# Editing a minibinder against a glycoside hydrolase family 57 protein

The starting design is a 71-residue minibinder built from a sheet of strands and a helix. It lies against a mostly helical surface of its target, a glycoside hydrolase family 57 N-terminal domain-containing protein from Chloroflexota. All structures and outcomes here are model predictions, and none comes from an experiment.

Target sequence: MLAWDYETFGEHHSRDTGIFEFMRHLPDELGRRDIRTLMPSEIIDEYSDRSYHLPLPAFPCTWAGNGGMEFFLGNAAQQAVFQLMLLAYNKALLTKDKKLIDIAIWLLQSDNLHLIQWFGRYGPEAEVSAYFTPQEWWQLGPNGIVWEIQQVYKNFINALDAYI

Starting design: SIKVYSSRDEDGYPVMIFAYRKDGREYSAYLYINDDSAEIIVKDADGNVVFEADHDDPDYYDKFKELMAAL

The binder's first strand runs along the target helix bearing W147, Q151 and K154. Its next strands cover target A80, L84 and V146, and its helix meets target Q79, Q83 and L87. Throughout, residues numbered up to 71 are the binder's, and higher numbers are the target's.

Each candidate is compared with the parent sequence, the best design so far, and its edits carry forward only if it improves on that parent.

## 1. S6Q+F18L

S6, on the first strand, hydrogen-bonds to target Q151 and touches K154. F18, on the second, rests against target L84 and L87. The candidate underperforms in silico.

Q6 reaches further, hydrogen-bonding to K154 and the W147 backbone, but L18 leaves L84 and only grazes L87. The lost hydrophobic packing may outweigh the polar gains, though the edits are not separated.

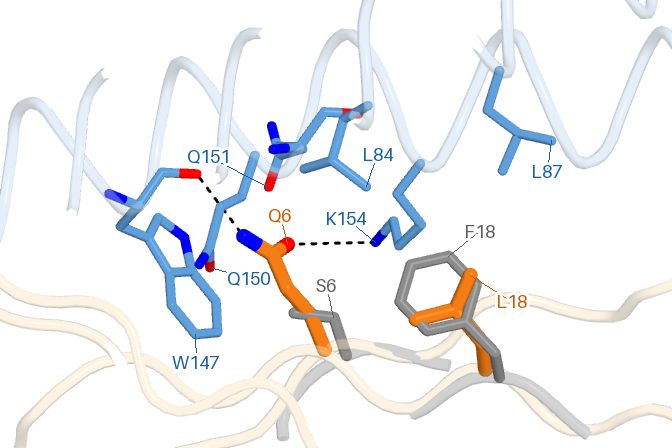
S6Q+F18L near target L84, L87, W147 and K154, with old side chains gray, new ones orange and target residues blue. Dashes in these pictures mark polar contacts in a single prediction; the text follows the consensus of the predictions, so the two can differ.

## 2. Y5V+P14D

Y5, on the first strand, brushes target K154, while P14, on the second, lies against W147. By the model, this candidate is far less likely to bind.

No reliable pose emerges. One plausible cause is that charged aspartate suits the tryptophan surface poorly compared with proline's nonpolar ring, although Y5V may contribute.

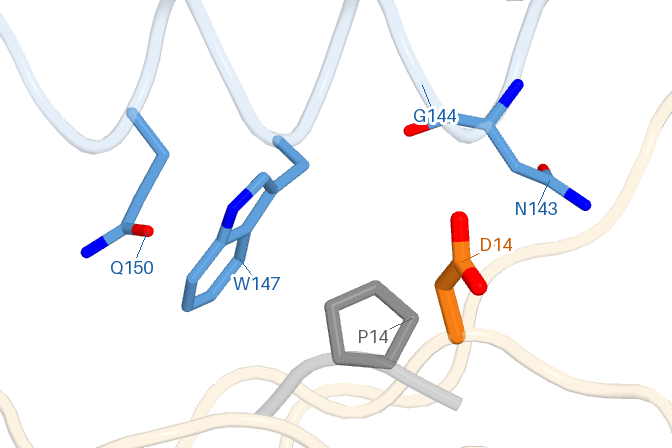
P14D beside target N143, W147 and Q150.

## 3. S6A

This edit removes the hydroxyl from S6, which hydrogen-bonds to target Q151 and contacts K154. It is predicted to be tolerated, with no clear gain, so the parent sequence stays.

A6 still touches K154. The serine's hydrogen bond seems to add little, perhaps because water serves as an equally good partner.

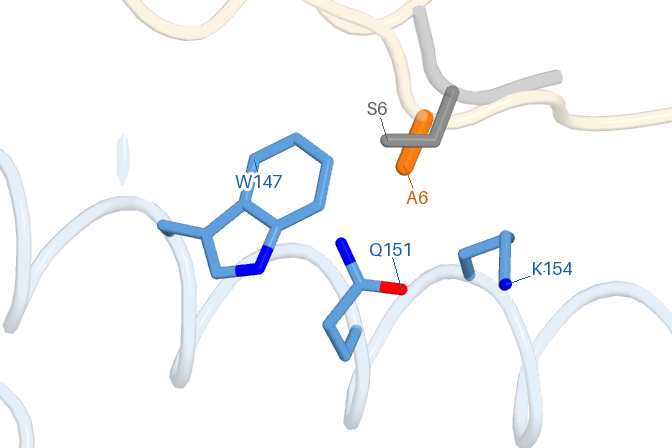
S6A with target W147, Q151 and K154.

## 4. D36E+F64S

Loop residue D36 skims target N75, A76 and A77, and F64, in the helix, sits against A80 and Q83. Expected affinity is essentially unchanged, and neither edit is kept.

E36 makes no lasting contact, and S64 scarcely reaches Q83. The phenyl ring appears dispensable despite its place at the interface.

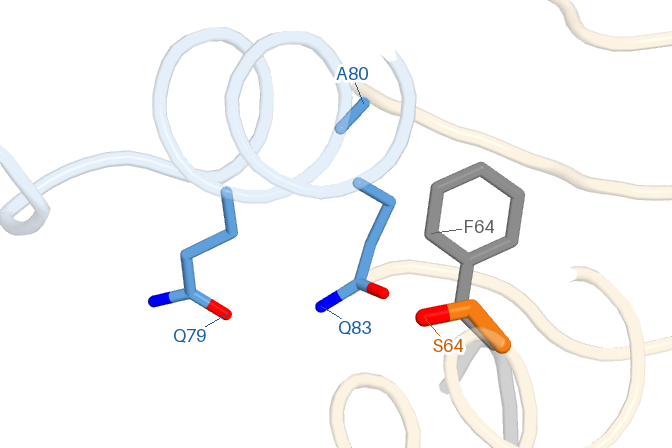
F64S opposite target Q79, A80 and Q83.

## 5. I33Y+D35Y

I33, on the third strand, nestles among target A77, A80 and V146. Loop residue D35 touches P142 and hydrogen-bonds through its backbone to N75 and N143. The pair is expected to reduce affinity.

The model settles on no convincing arrangement, so contacts cannot explain the result. Two bulky rings may crowd this closely fitted region.

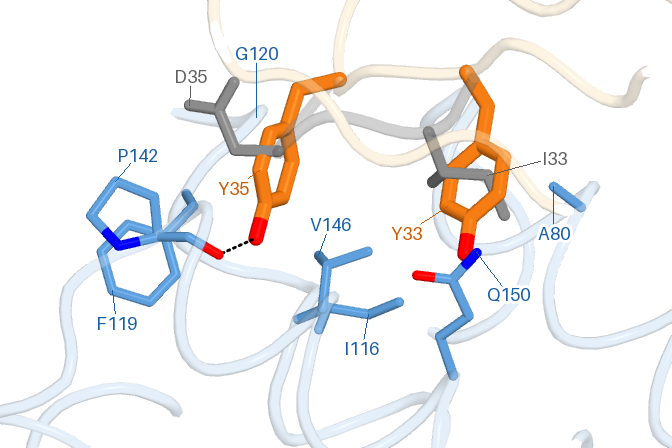
I33Y+D35Y amid target A80, F119, P142 and V146.

## 6. A53V+L71I

A53, on the fifth strand, has no persistent target contact. Terminal L71 leans on target L87, and its backbone hydrogen-bonds to K91. This candidate outperforms in silico and becomes the parent sequence.

The contacts are unchanged and offer no explanation. Valine's preference for strands might steady the sheet, but either edit could be responsible.

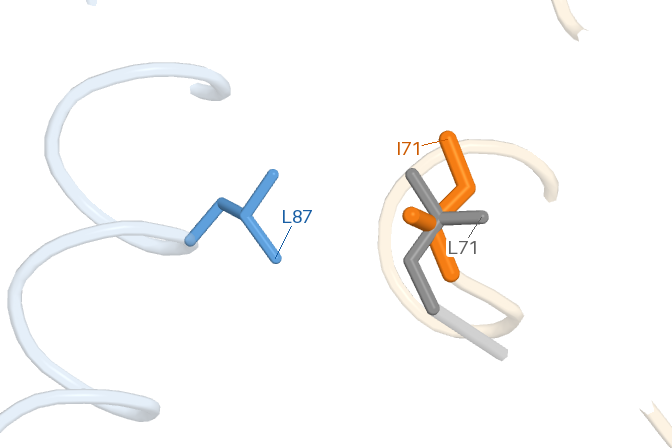
L71I next to target L87.

## 7. H55I

H55 sits in a loop against target A76. Replacing it with isoleucine is predicted to be damaging.

I55 still meets A76, and binder P14 gains V146, but in the binder's helix K65 loses Q83 and M68 loses L87. A branched, nonpolar residue in this loop may shift how the helix sits.

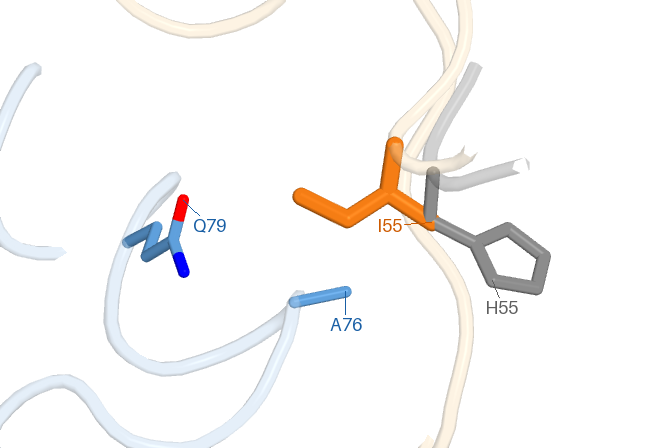
H55I near target A76 and Q79.

## 8. R8K+Y60Q

R8, on the first strand, lies along target W147, and Y60, in the helix, covers A76 and Q79. The model rates this candidate less likely to bind.

K8 retains W147, whereas Q60 only brushes A76. Binder H55 also loses A76, F64 loses Q83 and M68 loses L87. Removing the aromatic ring plausibly loosens this side of the interface, though R8K may share the cost.

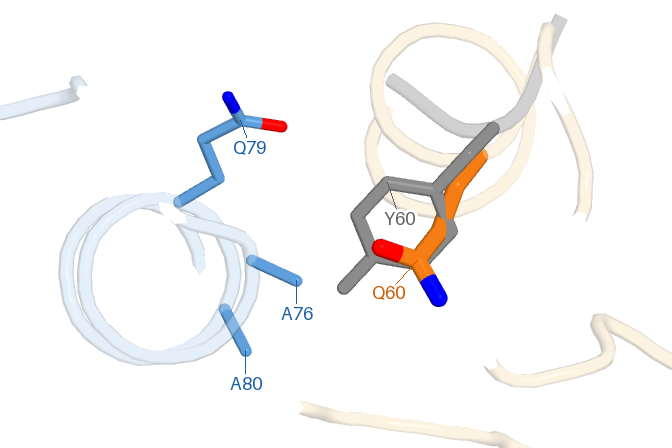
Y60Q facing target A76, Q79 and A80.

## 9. Y61F

Helix residue Y61 contacts target Q79, and this edit takes away its hydroxyl. In silico, the candidate roughly matches the parent sequence, which is retained.

F61 keeps Q79 and adds F82, while binder P14 reaches V146. The hydroxyl seems unnecessary, and the added contacts bring no evident benefit.

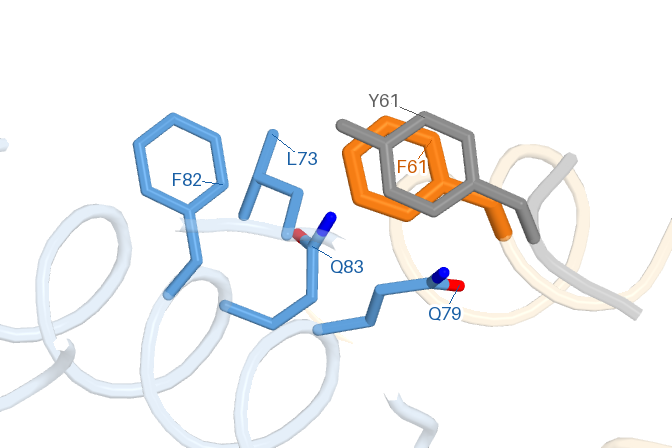
Y61F among target L73, Q79, F82 and Q83.

## 10. P14V+H55R

P14 rests on target W147, and loop residue H55 on A76. Together these edits are expected to reduce affinity sharply.

There is no dependable pose to inspect. Both candidates that replace P14 fare very poorly, suggesting that proline's shape or rigidity matters beyond being nonpolar. Each carries another edit, however, and a long, charged arginine could also be disruptive.

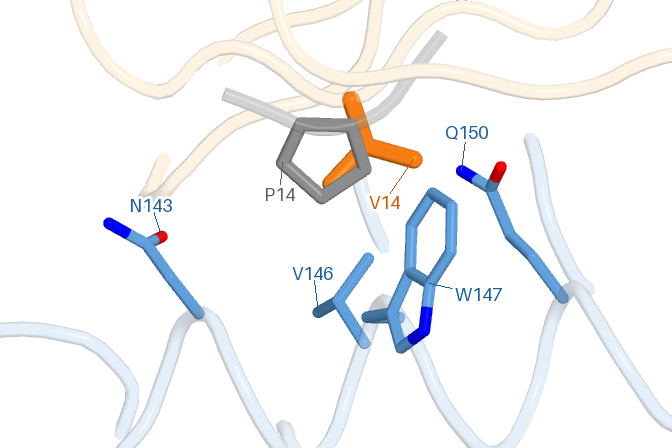
P14V alongside target N143, V146 and W147.

## 11. I33Y+H55I

I33 fills the space by target A77, A80 and V146, and H55 adjoins A76. The combination underperforms in silico.

Y33 keeps those neighbors and hydrogen-bonds to Q150, while I55 hardly reaches A76. Further away, binder I2 loses I157 and D161, and M16 loses K154. The larger ring may displace the sheet, but H55I is unfavorable alone, so the tyrosine's share is uncertain.

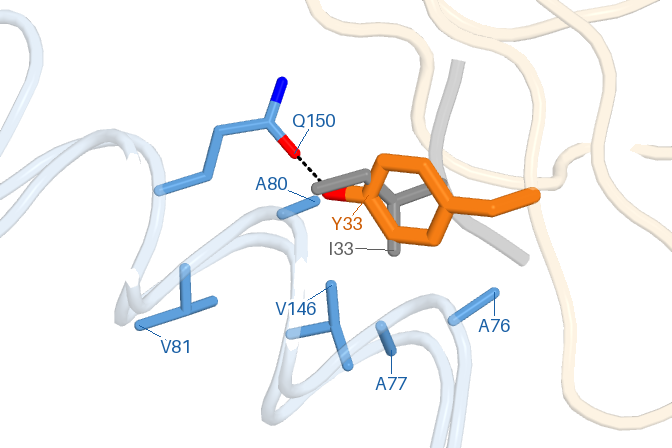
I33Y with target A77, A80, V146 and Q150.

## 12. Y60W

Y60 presents its ring from the helix to target A76 and Q79. Tryptophan here is predicted to be advantageous, and it joins the parent sequence.

W60 stays against A76 and hydrogen-bonds to Q79. Binder I33 gains Q150, Y61 gains Q83 and the D35 backbone bonds to N75, while I2 loses I157, R8 loses W147 and I71 loses L87. The indole probably suits this spot by offering both a broad nonpolar face and a hydrogen-bond donor.

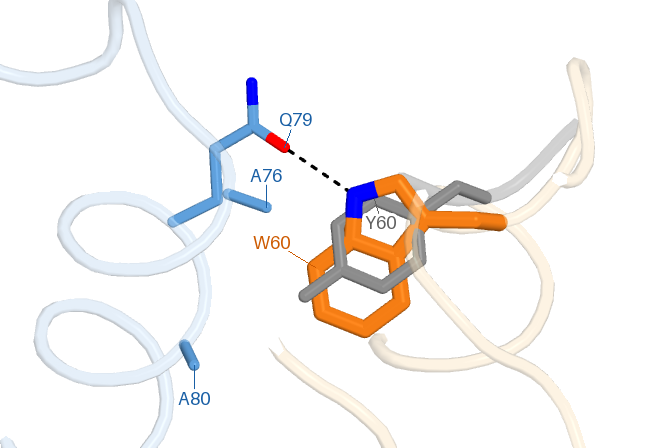
Y60W beside target A76, Q79 and A80.

## 13. K65Y

K65 extends from the helix to target Q83. With tyrosine in its place, the design is less likely to bind, by the model.

Y65 touches both Q83 and L86, and binder R8 regains W147. However, the D35 backbone loses its hydrogen bonds to N75 and N143, and I33 leaves Q150. The ring may gain local contact at the expense of the fit elsewhere.

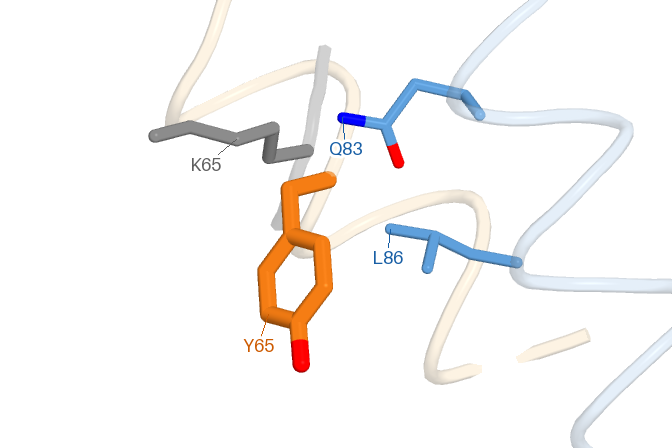
K65Y near target Q83 and L86.

## 14. L31I+M68I

L31, on the third strand, meets target L84, and M68, in the helix, meets Q83. These edits are expected to reduce affinity.

I68 adds L87, but I31 no longer holds any steady target contact. Isoleucine branches closer to the backbone than leucine and may be poorly shaped to reach L84, though neither edit is tested alone.

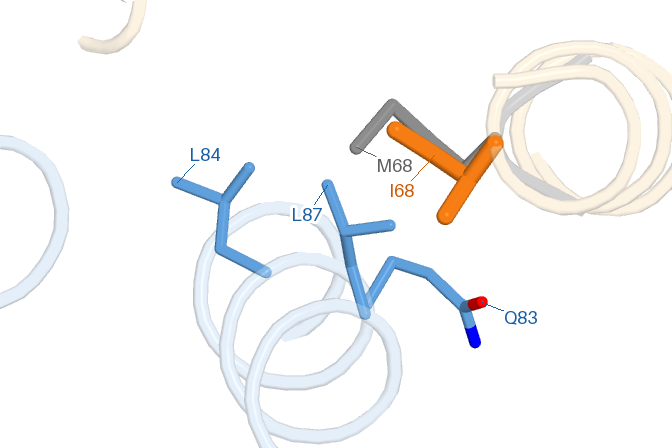
M68I opposite target Q83, L84 and L87.

## 15. S6Q+L31P

S6 now touches target W147 and hydrogen-bonds to Q151 and K154, while L31 contacts L84. The pair is predicted to be severely damaging.

No trustworthy pose results. Proline lacks the backbone NH used in strand pairing, so a disrupted sheet is a likely cause. Glutamine at position 6 may add to the problem.

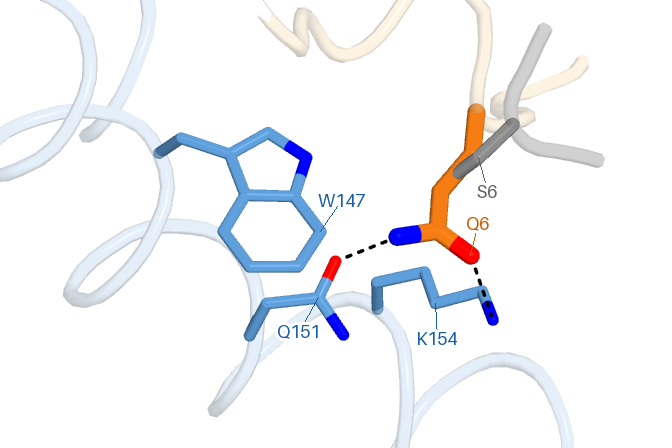
S6Q by target W147, Q151 and K154.

## 16. H55N+F64S

Loop residue H55 borders target A76, and helix residue F64 covers A80 and Q83. The model finds this candidate more likely to bind, and both edits carry forward.

N55 keeps A76, while S64 only skims Q83. Binder R8 regains W147, and Y13 and P14 meet N143, although I33 loses Q150 and D35 its backbone hydrogen bonds. Since F64S is neutral alongside D36E, the compact, polar asparagine may be the helpful change, but the parent sequence differs and nothing isolates it.

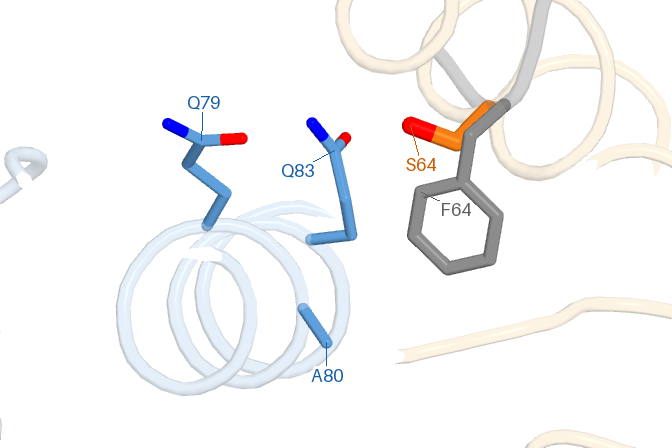
F64S with target Q79, A80 and Q83.

## 17. S6D

S6 lies by target W147 and hydrogen-bonds to Q151 and K154. Aspartate at this position underperforms in silico.

D6 keeps W147 and forms a salt bridge with K154, but loses the bond to Q151. Because alanine forgoes that bond harmlessly, the likelier cost is stripping water from a charged group, which a salt bridge does not always repay.

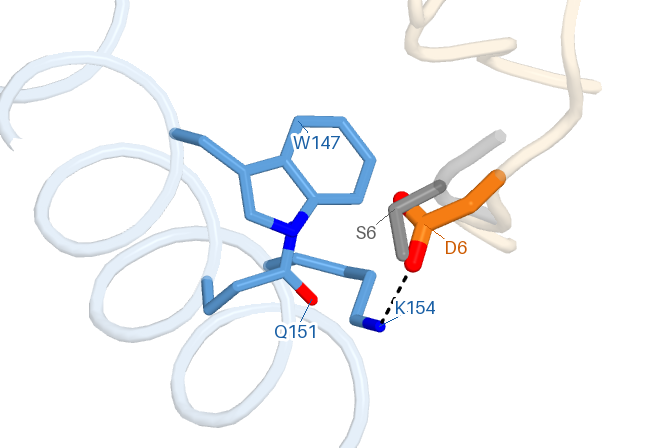
S6D facing target W147, Q151 and K154.

## 18. D35E+S37K

Loop residue D35 contacts target P142, and S37, on the fourth strand, lightly touches A76. The edits are predicted to be damaging.

E35 and K37 make the same contacts, leaving the outcome unexplained. Short aspartate and serine side chains often stabilize turns, and longer ones may do so less well here.

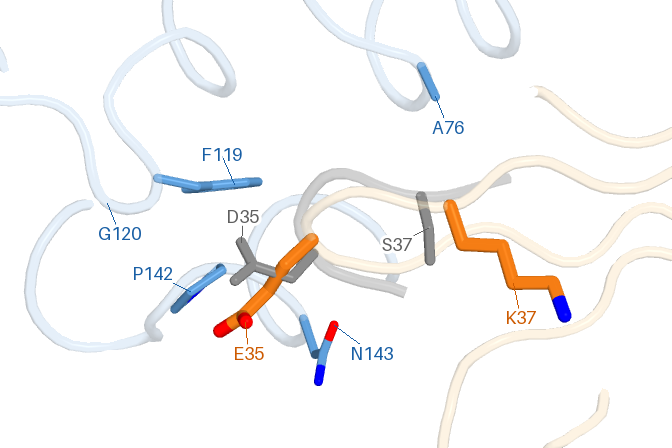
D35E+S37K near target A76, F119, G120 and P142.

## 19. S6T+V15Y

S6 contacts target W147, Q151 and K154, while V15, on the second strand, just reaches Q150. This pair is expected to enhance affinity and enters the parent sequence.

T6 keeps the hydrogen bond to Q151 and fits against W147, Q150, Q151 and K154, whereas Y15 remains marginal at Q150. Threonine's added methyl group and preference for strands could explain the gain, though V15Y may contribute.

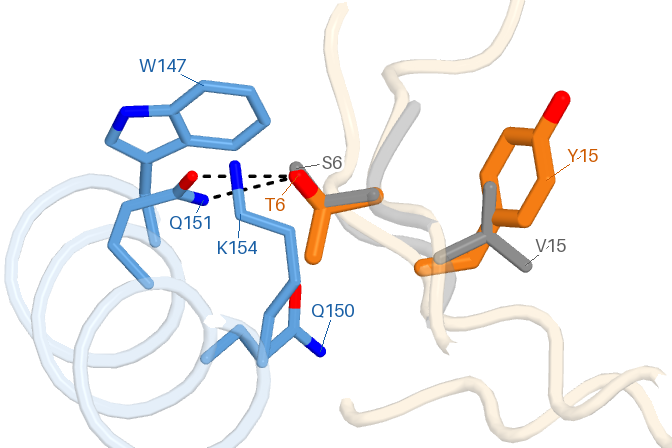
S6T+V15Y alongside target W147, Q150, Q151 and K154.

## The resulting design and what the target wants

Candidate 19 is the best design overall: SIKVYTSRDEDGYPYMIFAYRKDGREYSAYLYINDDSAEIIVKDADGNVVFEVDNDDPDWYDKSKELMAAI

It carries S6T+V15Y+A53V+H55N+Y60W+F64S+L71I. By the model, it is far more likely to bind than the starting design, and its interface is predicted with confidence.

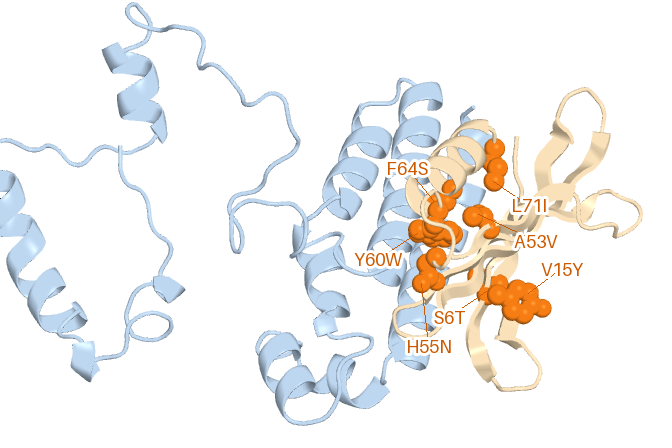
The final complex, with the target pale blue, the binder pale orange and side chains that differ from the start as orange spheres.

The predictions favor a hydrophobic center on the binder's sheet, with M16, F18 and L31 over target L84 and L87, and I33 against A77, A80 and V146. Candidates that replace F18, L31 or I33 all fall behind, and those that replace P14, beside target W147, fall far behind, although all of this evidence comes from paired edits.

Along the first strand, the unedited I2 and V4 cover target I157. Position 6 appears to need a small, uncharged side chain, with threonine in the best design. Near target A76 and Q79, the model prefers tryptophan at 60, the one improvement traced to a single edit, and seems to suit a compact polar residue at 55. The ring at 64 and the hydroxyl at 61 look optional.

The predictions argue against aspartate at 6, isoleucine at 55 and tyrosine at 65, and less directly against proline at 31 and larger residues around the loop at 35. They favor preserving the fit of sheet and helix together over adding an isolated contact or salt bridge.